User: What surface does this nanobody cover on its target, LYR motif-containing protein 2 from Chlamydomonadales?

Target: MPASPAQGLRHFIYRSQVLSVYRQFVRASRSLGNGPQRAELVREVRANFDAQKQVADLQAIKFHLSEARKRLEQLQNMLGLQR

Starting nanobody: QVQLQESGGGLVQAGGSLRLSCAASGRTDGLYAMGWFRQAPGKEREFVTAIKWSDGRTNYADSVKGRFTISRDNAKNTAYLQMNSLKPEDTAVYYCAGLFLSRGARPGQLFYWGQGTQVTVSS

Co-folded model of the target and the binder:
Amino acid sequence: MPASPAQGLRHFIYRSQVLSVYRQFVRASRSLGNGPQRAELVREVRANFDAQKQVADLQAIKFHLSEARKRLEQLQNMLGLQR
Amino acid sequence: QVQLQESGGGLVQAGGSLRLSCAASGRTDGLYAMGWFRQAPGKEREFVTAIKWSDGRTNYADSVKGRFTISRDNAKNTAYLQMNSLKPEDTAVYYCAGLFLSRGARPGQLFYWGQGTQVTVSS
Repeated sequence: MPASPAQGLRHFIYRSQVLSVYRQFVRASRSLGNGPQRAELVREVRANFDAQKQVADLQAIKFHLSEARKRLEQLQNMLGLQR
Repeated sequence: QVQLQESGGGLVQAGGSLRLSCAASGRTDGLYAMGWFRQAPGKEREFVTAIKWSDGRTNYADSVKGRFTISRDNAKNTAYLQMNSLKPEDTAVYYCAGLFLSRGARPGQLFYWGQGTQVTVSS
């Protein structure tokens, strides 16, 4: 838990960015159609997002955000969303 | 549980050609797409190309369009990258990537990576 109002604001900002990345994963998954492959991707992304919610350490949140952005870009490219 | 074995790198003069291969082995059910990323010294890994396994649709980075061609052989679980008209700027370690979407085969891991193969283009 954050120790001060300023610390709480930083946690809120970073968690909002994590949610934004999660939404982008869900959006990217639309290219798979509405079937088992999309369900698998969304389920996997959701599980990773839920695991991140339990992390309180701000540096750990920042690291996971950076890694999530890298994975999103890789996924978008492998799915061909930039064509 | 899934292994991606790369081959085909080497040293070539500018304007030359190379062909890379990436063979998937192990539990390969759920293979959705295969492709390549590359990383030059001091740079971040960047996307090169990918091919969708079921229908052969492709995606290319702008920097390689018209020069590189990705293809696949479903029976061998192997992707091929034909690199033509190579430039010194193409010098990098090339990493094969596999995107797997199967709950029954491998929970929790979507991307698999090869060991990387060096491509060096001299002027």

Expert: It covers a mostly helical surface, where the target's greasy L32, L41, L75, M78 and L79 lie among polar residues such as Q37, E44 and Q74. CDR3 and the framework make most of the contacts. Numbering is sequential along each chain, not by an antibody scheme. All structures and binding effects here, however believable, are computed rather than measured.

User: With the starting design as the reference, how does the swap L99F fare?

Expert: It is computed to be unfavorable. In CDR3, leucine rests against the target's L75 and M78, while phenylalanine keeps only L75. The rigid ring probably fits less well.

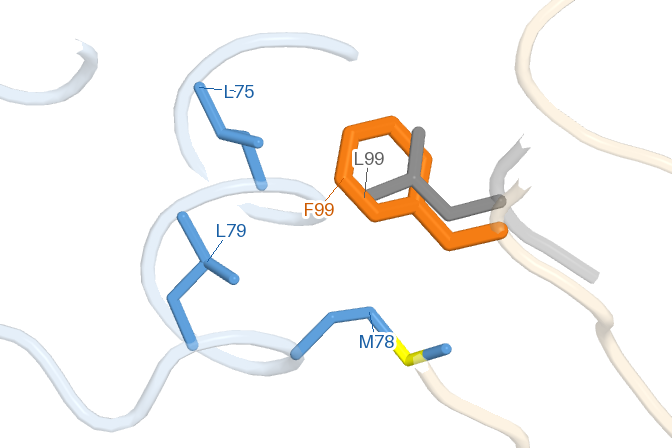
L99F beside target L75, M78 and L79, with the old side chain gray, the new one orange and target residues blue. In every panel, a dashed line is a polar contact in that particular model; the text follows the consensus of the predictions, so the two can differ.

User: What about A33S, S102R and G104T together?

Expert: The modelled interface improves, and this candidate becomes the reference. S33 in CDR1 hydrogen-bonds to the backbone of target M78, which alanine only brushes. In CDR3, T104 gains a backbone bond to target R43, while R102, like serine, just grazes target E40. The new bonds may explain the gain, but no single swap can take the credit.

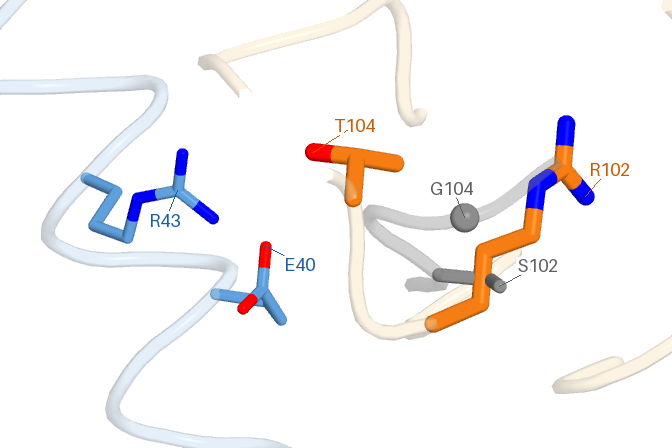
G104T and S102R near target E40 and R43.

User: And L99I?

Expert: This is predicted to diminish binding. The reference's leucine reaches target L75, M78 and L79; isoleucine retains only M78. Both are greasy, so where the side chain branches seems to matter.

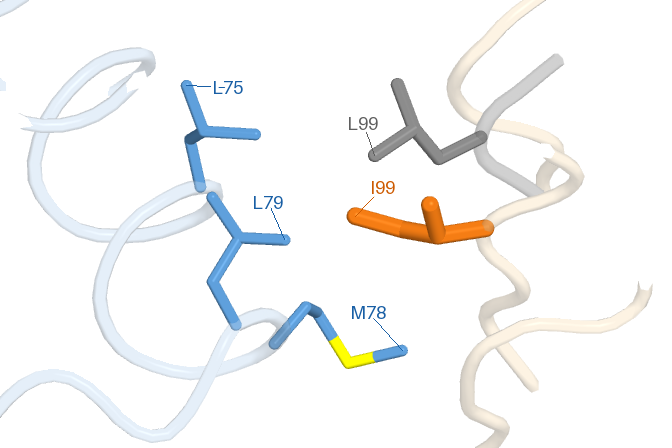
L99I with target L75, M78 and L79.

User: What does R106H do?

Expert: It is predicted to be tolerated, with about the same result, and the reference stays. This CDR3 position hardly engages the target: arginine skims R43 and histidine skims E44.

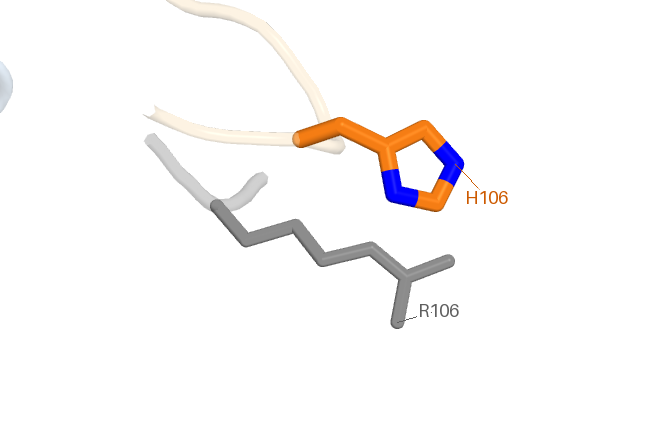
R106H, with the old binder laid onto the new pose and no target residue near enough to draw.

User: How about A97G with L101G?

Expert: The modelled interface deteriorates sharply. Without a side chain, CDR3 position 97 largely leaves target M78, and 101 loses target L32 and Q37. The binder's T104 also loses its bond. Glycines plausibly both leave gaps and loosen the loop.

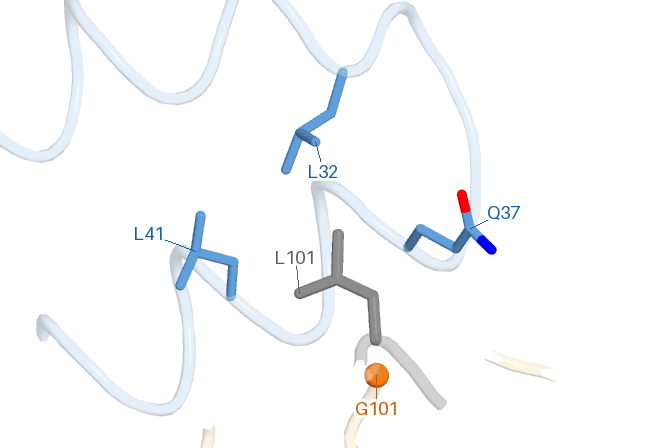
L101G facing target L32, Q37 and L41.

User: What happens with Y32W, G98K and G108N?

Expert: The combination is computed to be unfavorable. W32 in CDR1 keeps tyrosine's contacts with target L32 and L79, and K98 in CDR3, like glycine, scarcely meets target M78. N108 gains a hydrogen bond to target E40, but T104 loses its bond to target R43. Replacing two glycines may reshape CDR3, though the cause is not isolated.

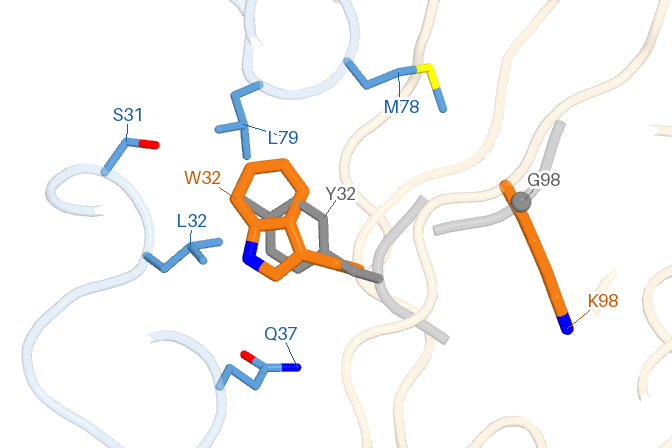
Y32W and G98K near target L32, Q37, M78 and L79.

User: And Y32R, L99F and T104V?

Expert: Together they are predicted to be very damaging. R32 abandons target L32 and L79, F99 loses target M78, and V104 drops the backbone bond to target R43. A charged arginine likely suits those leucines poorly, and L99F is already unfavorable alone.

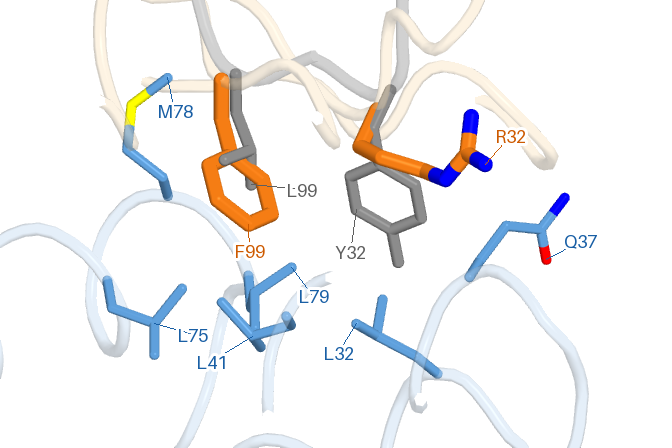
L99F and Y32R with target L32, Q37, L75, M78 and L79.

User: What of Y32F with R103G?

Expert: The pair is predicted to be advantageous and becomes the reference. F32 still covers target L32 and L79. In CDR3, arginine's packing on target E40 gives way to a backbone bond from G103, while R102 and L101 gain backbone bonds to target E40 and Q37, respectively. Glycine may let the loop settle closer, but the swaps' contributions cannot be separated.

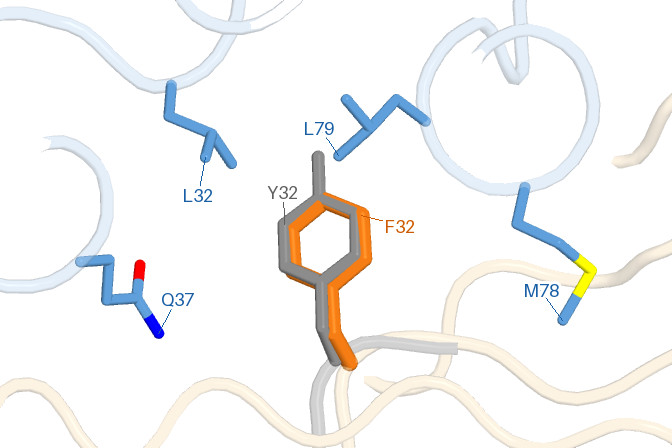
Y32F beside target L32, Q37, M78 and L79.

User: How do S33V, G98F and L99R fare?

Expert: They are predicted to diminish binding greatly. V33 lacks the hydroxyl that bonds to target M78, and F98 only brushes that methionine. R99 leaves target L75, M78 and L79, a greasy patch probably ill suited to its charge. The binder's F32 loses its packing too.

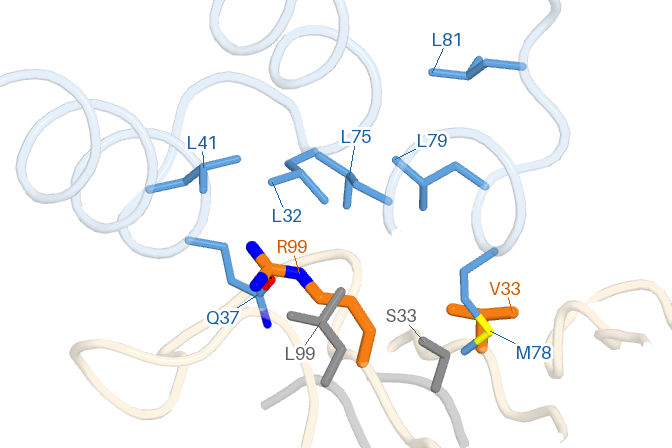
L99R and S33V near target L75, M78 and L79.

User: What about L101Y alone?

Expert: The modelled interface deteriorates badly. Tyrosine keeps target L32 but loses leucine's packing and backbone bond with target Q37. The binder's R102 and T104 lose their backbone bonds as well, suggesting that the larger ring displaces the loop.

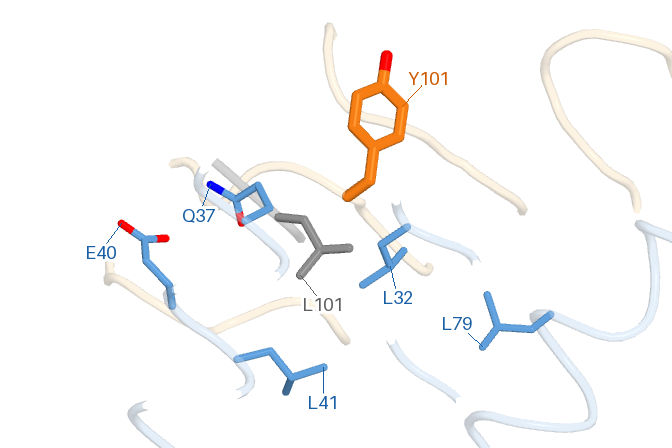
L101Y with target L32, Q37 and E40.

User: And G98K, L101G and F111Y?

Expert: This candidate is computed to be strongly unfavorable, and the pose shifts. In CDR3, Y111 keeps phenylalanine's packing on target Q74 and M78 and adds bonds to the backbone of target Q74 and L75. But K98 makes no lasting contact, G101 releases target L32 and Q37, and binder residues 102 to 104 lose their backbone bonds. Those losses apparently outweigh the additions.

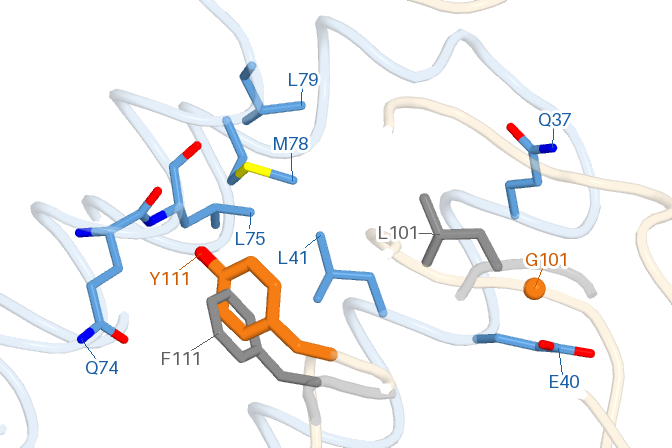
F111Y and L101G near target Q37, Q74, L75 and M78.

User: What does G98R with R102L do?

Expert: It is predicted to be highly damaging. R98, like glycine, only grazes target M78, and L102 preserves the backbone bond to target E40. Elsewhere, A97 slips off target M78 and L110 off target E40. These modest changes don't fully explain so large a drop.

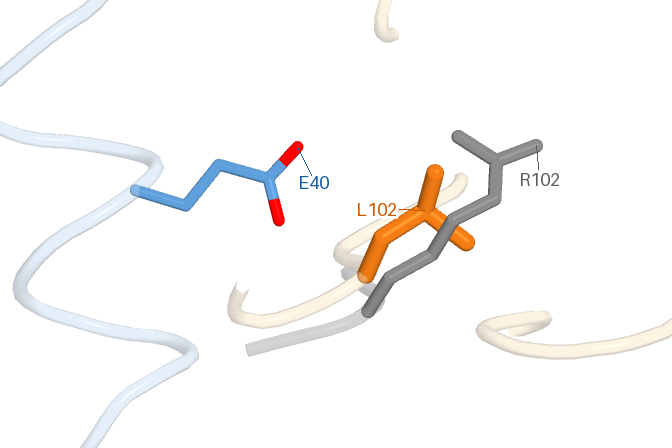
R102L beside target E40.

User: How about L99S and L101H?

Expert: The modelled interface deteriorates severely, with a shifted pose. The leucines' packing on target L32, Q37, L75, M78 and L79 dwindles to glancing contacts at most, and the backbone bonds to target Q37 and E40 vanish. Polar side chains seem poor substitutes on this largely greasy surface.

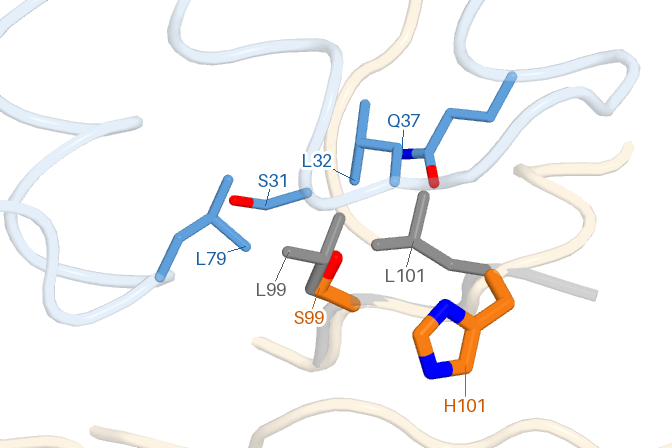
L101H and L99S near target L32, Q37 and L79, with the old binder laid onto the new pose.

User: And F32W?

Expert: It is predicted to boost binding and becomes the reference. Tryptophan meets the same target L32 and L79 as phenylalanine, perhaps covering them more fully. This suggests that the earlier candidate containing W32 suffers from its accompanying swaps or its different background.

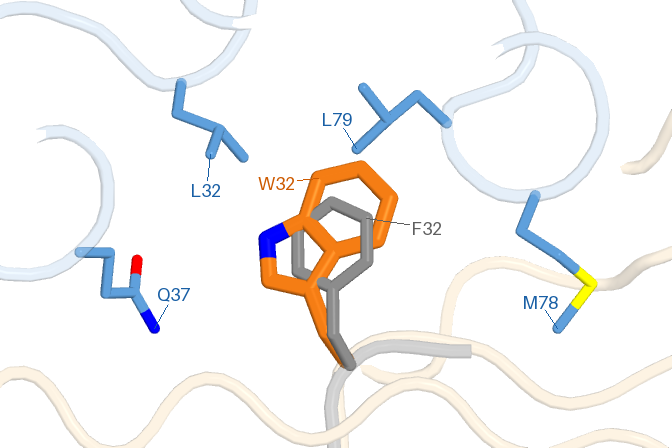
F32W with target L32, Q37, M78 and L79.

User: What happens with R102M?

Expert: The swap is computed to be unfavorable. The backbone bond to target E40 survives, while contact with target L75 passes from the binder's L99 to F111. Arginine's positive charge may suit the acidic E40, although no salt bridge appears.

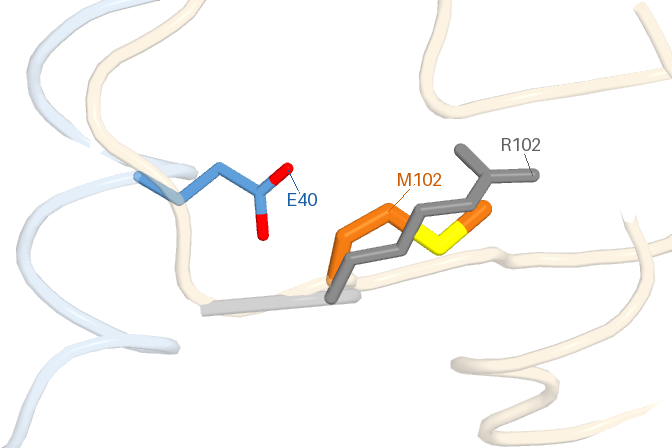
R102M next to target E40.

User: And S33W with L99F?

Expert: The pair is predicted to be severely damaging. W33 trades serine's hydrogen bond for packing on target M78 and L79, while F99 loses both residues. A salt bridge from the binder's framework E44 to target K70 also breaks. Two big rings may crowd this patch.

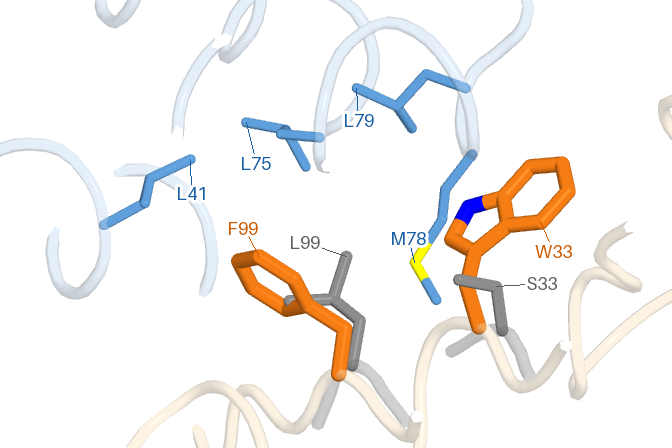
L99F and S33W near target L75, M78 and L79.

User: Which design is best overall, and what does this target want?

Expert: The best carries Y32W, A33S, S102R, R103G and G104T. It is computed to be far more favorable than the start, with a confidently predicted interface.

Final nanobody: QVQLQESGGGLVQAGGSLRLSCAASGRTDGLWSMGWFRQAPGKEREFVTAIKWSDGRTNYADSVKGRFTISRDNAKNTAYLQMNSLKPEDTAVYYCAGLFLRGTARPGQLFYWGQGTQVTVSS

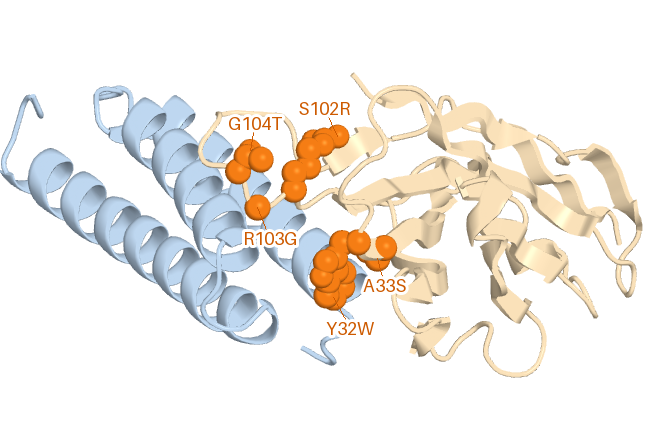
The final complex, with the target pale blue, the binder pale orange and side chains that differ from the start as orange spheres.

The predictions favor leucine at binder position 99 against target L75, M78 and L79, and at 101 against target L32 and Q37. They favor an aromatic at 32, preferably tryptophan, over target L32 and L79. The best design also has a small hydroxyl at 33 bonding to target M78, and binder F37, F47, F111 and W113 covering the stretch from target Q74 to M78.

On the polar side, they favor a CDR3 whose backbone bonds to target Q37, E40, R43 and E44, with arginine at 102, glycine at 103 and threonine at 104, the latter two supported only in combinations.

They argue against replacing either key leucine, even with another hydrophobic residue. Every candidate with a bulky replacement for binder G98 also fares worse, though that swap never appears alone. New hydrogen bonds do not appear to repay the loss of packing and loop contacts.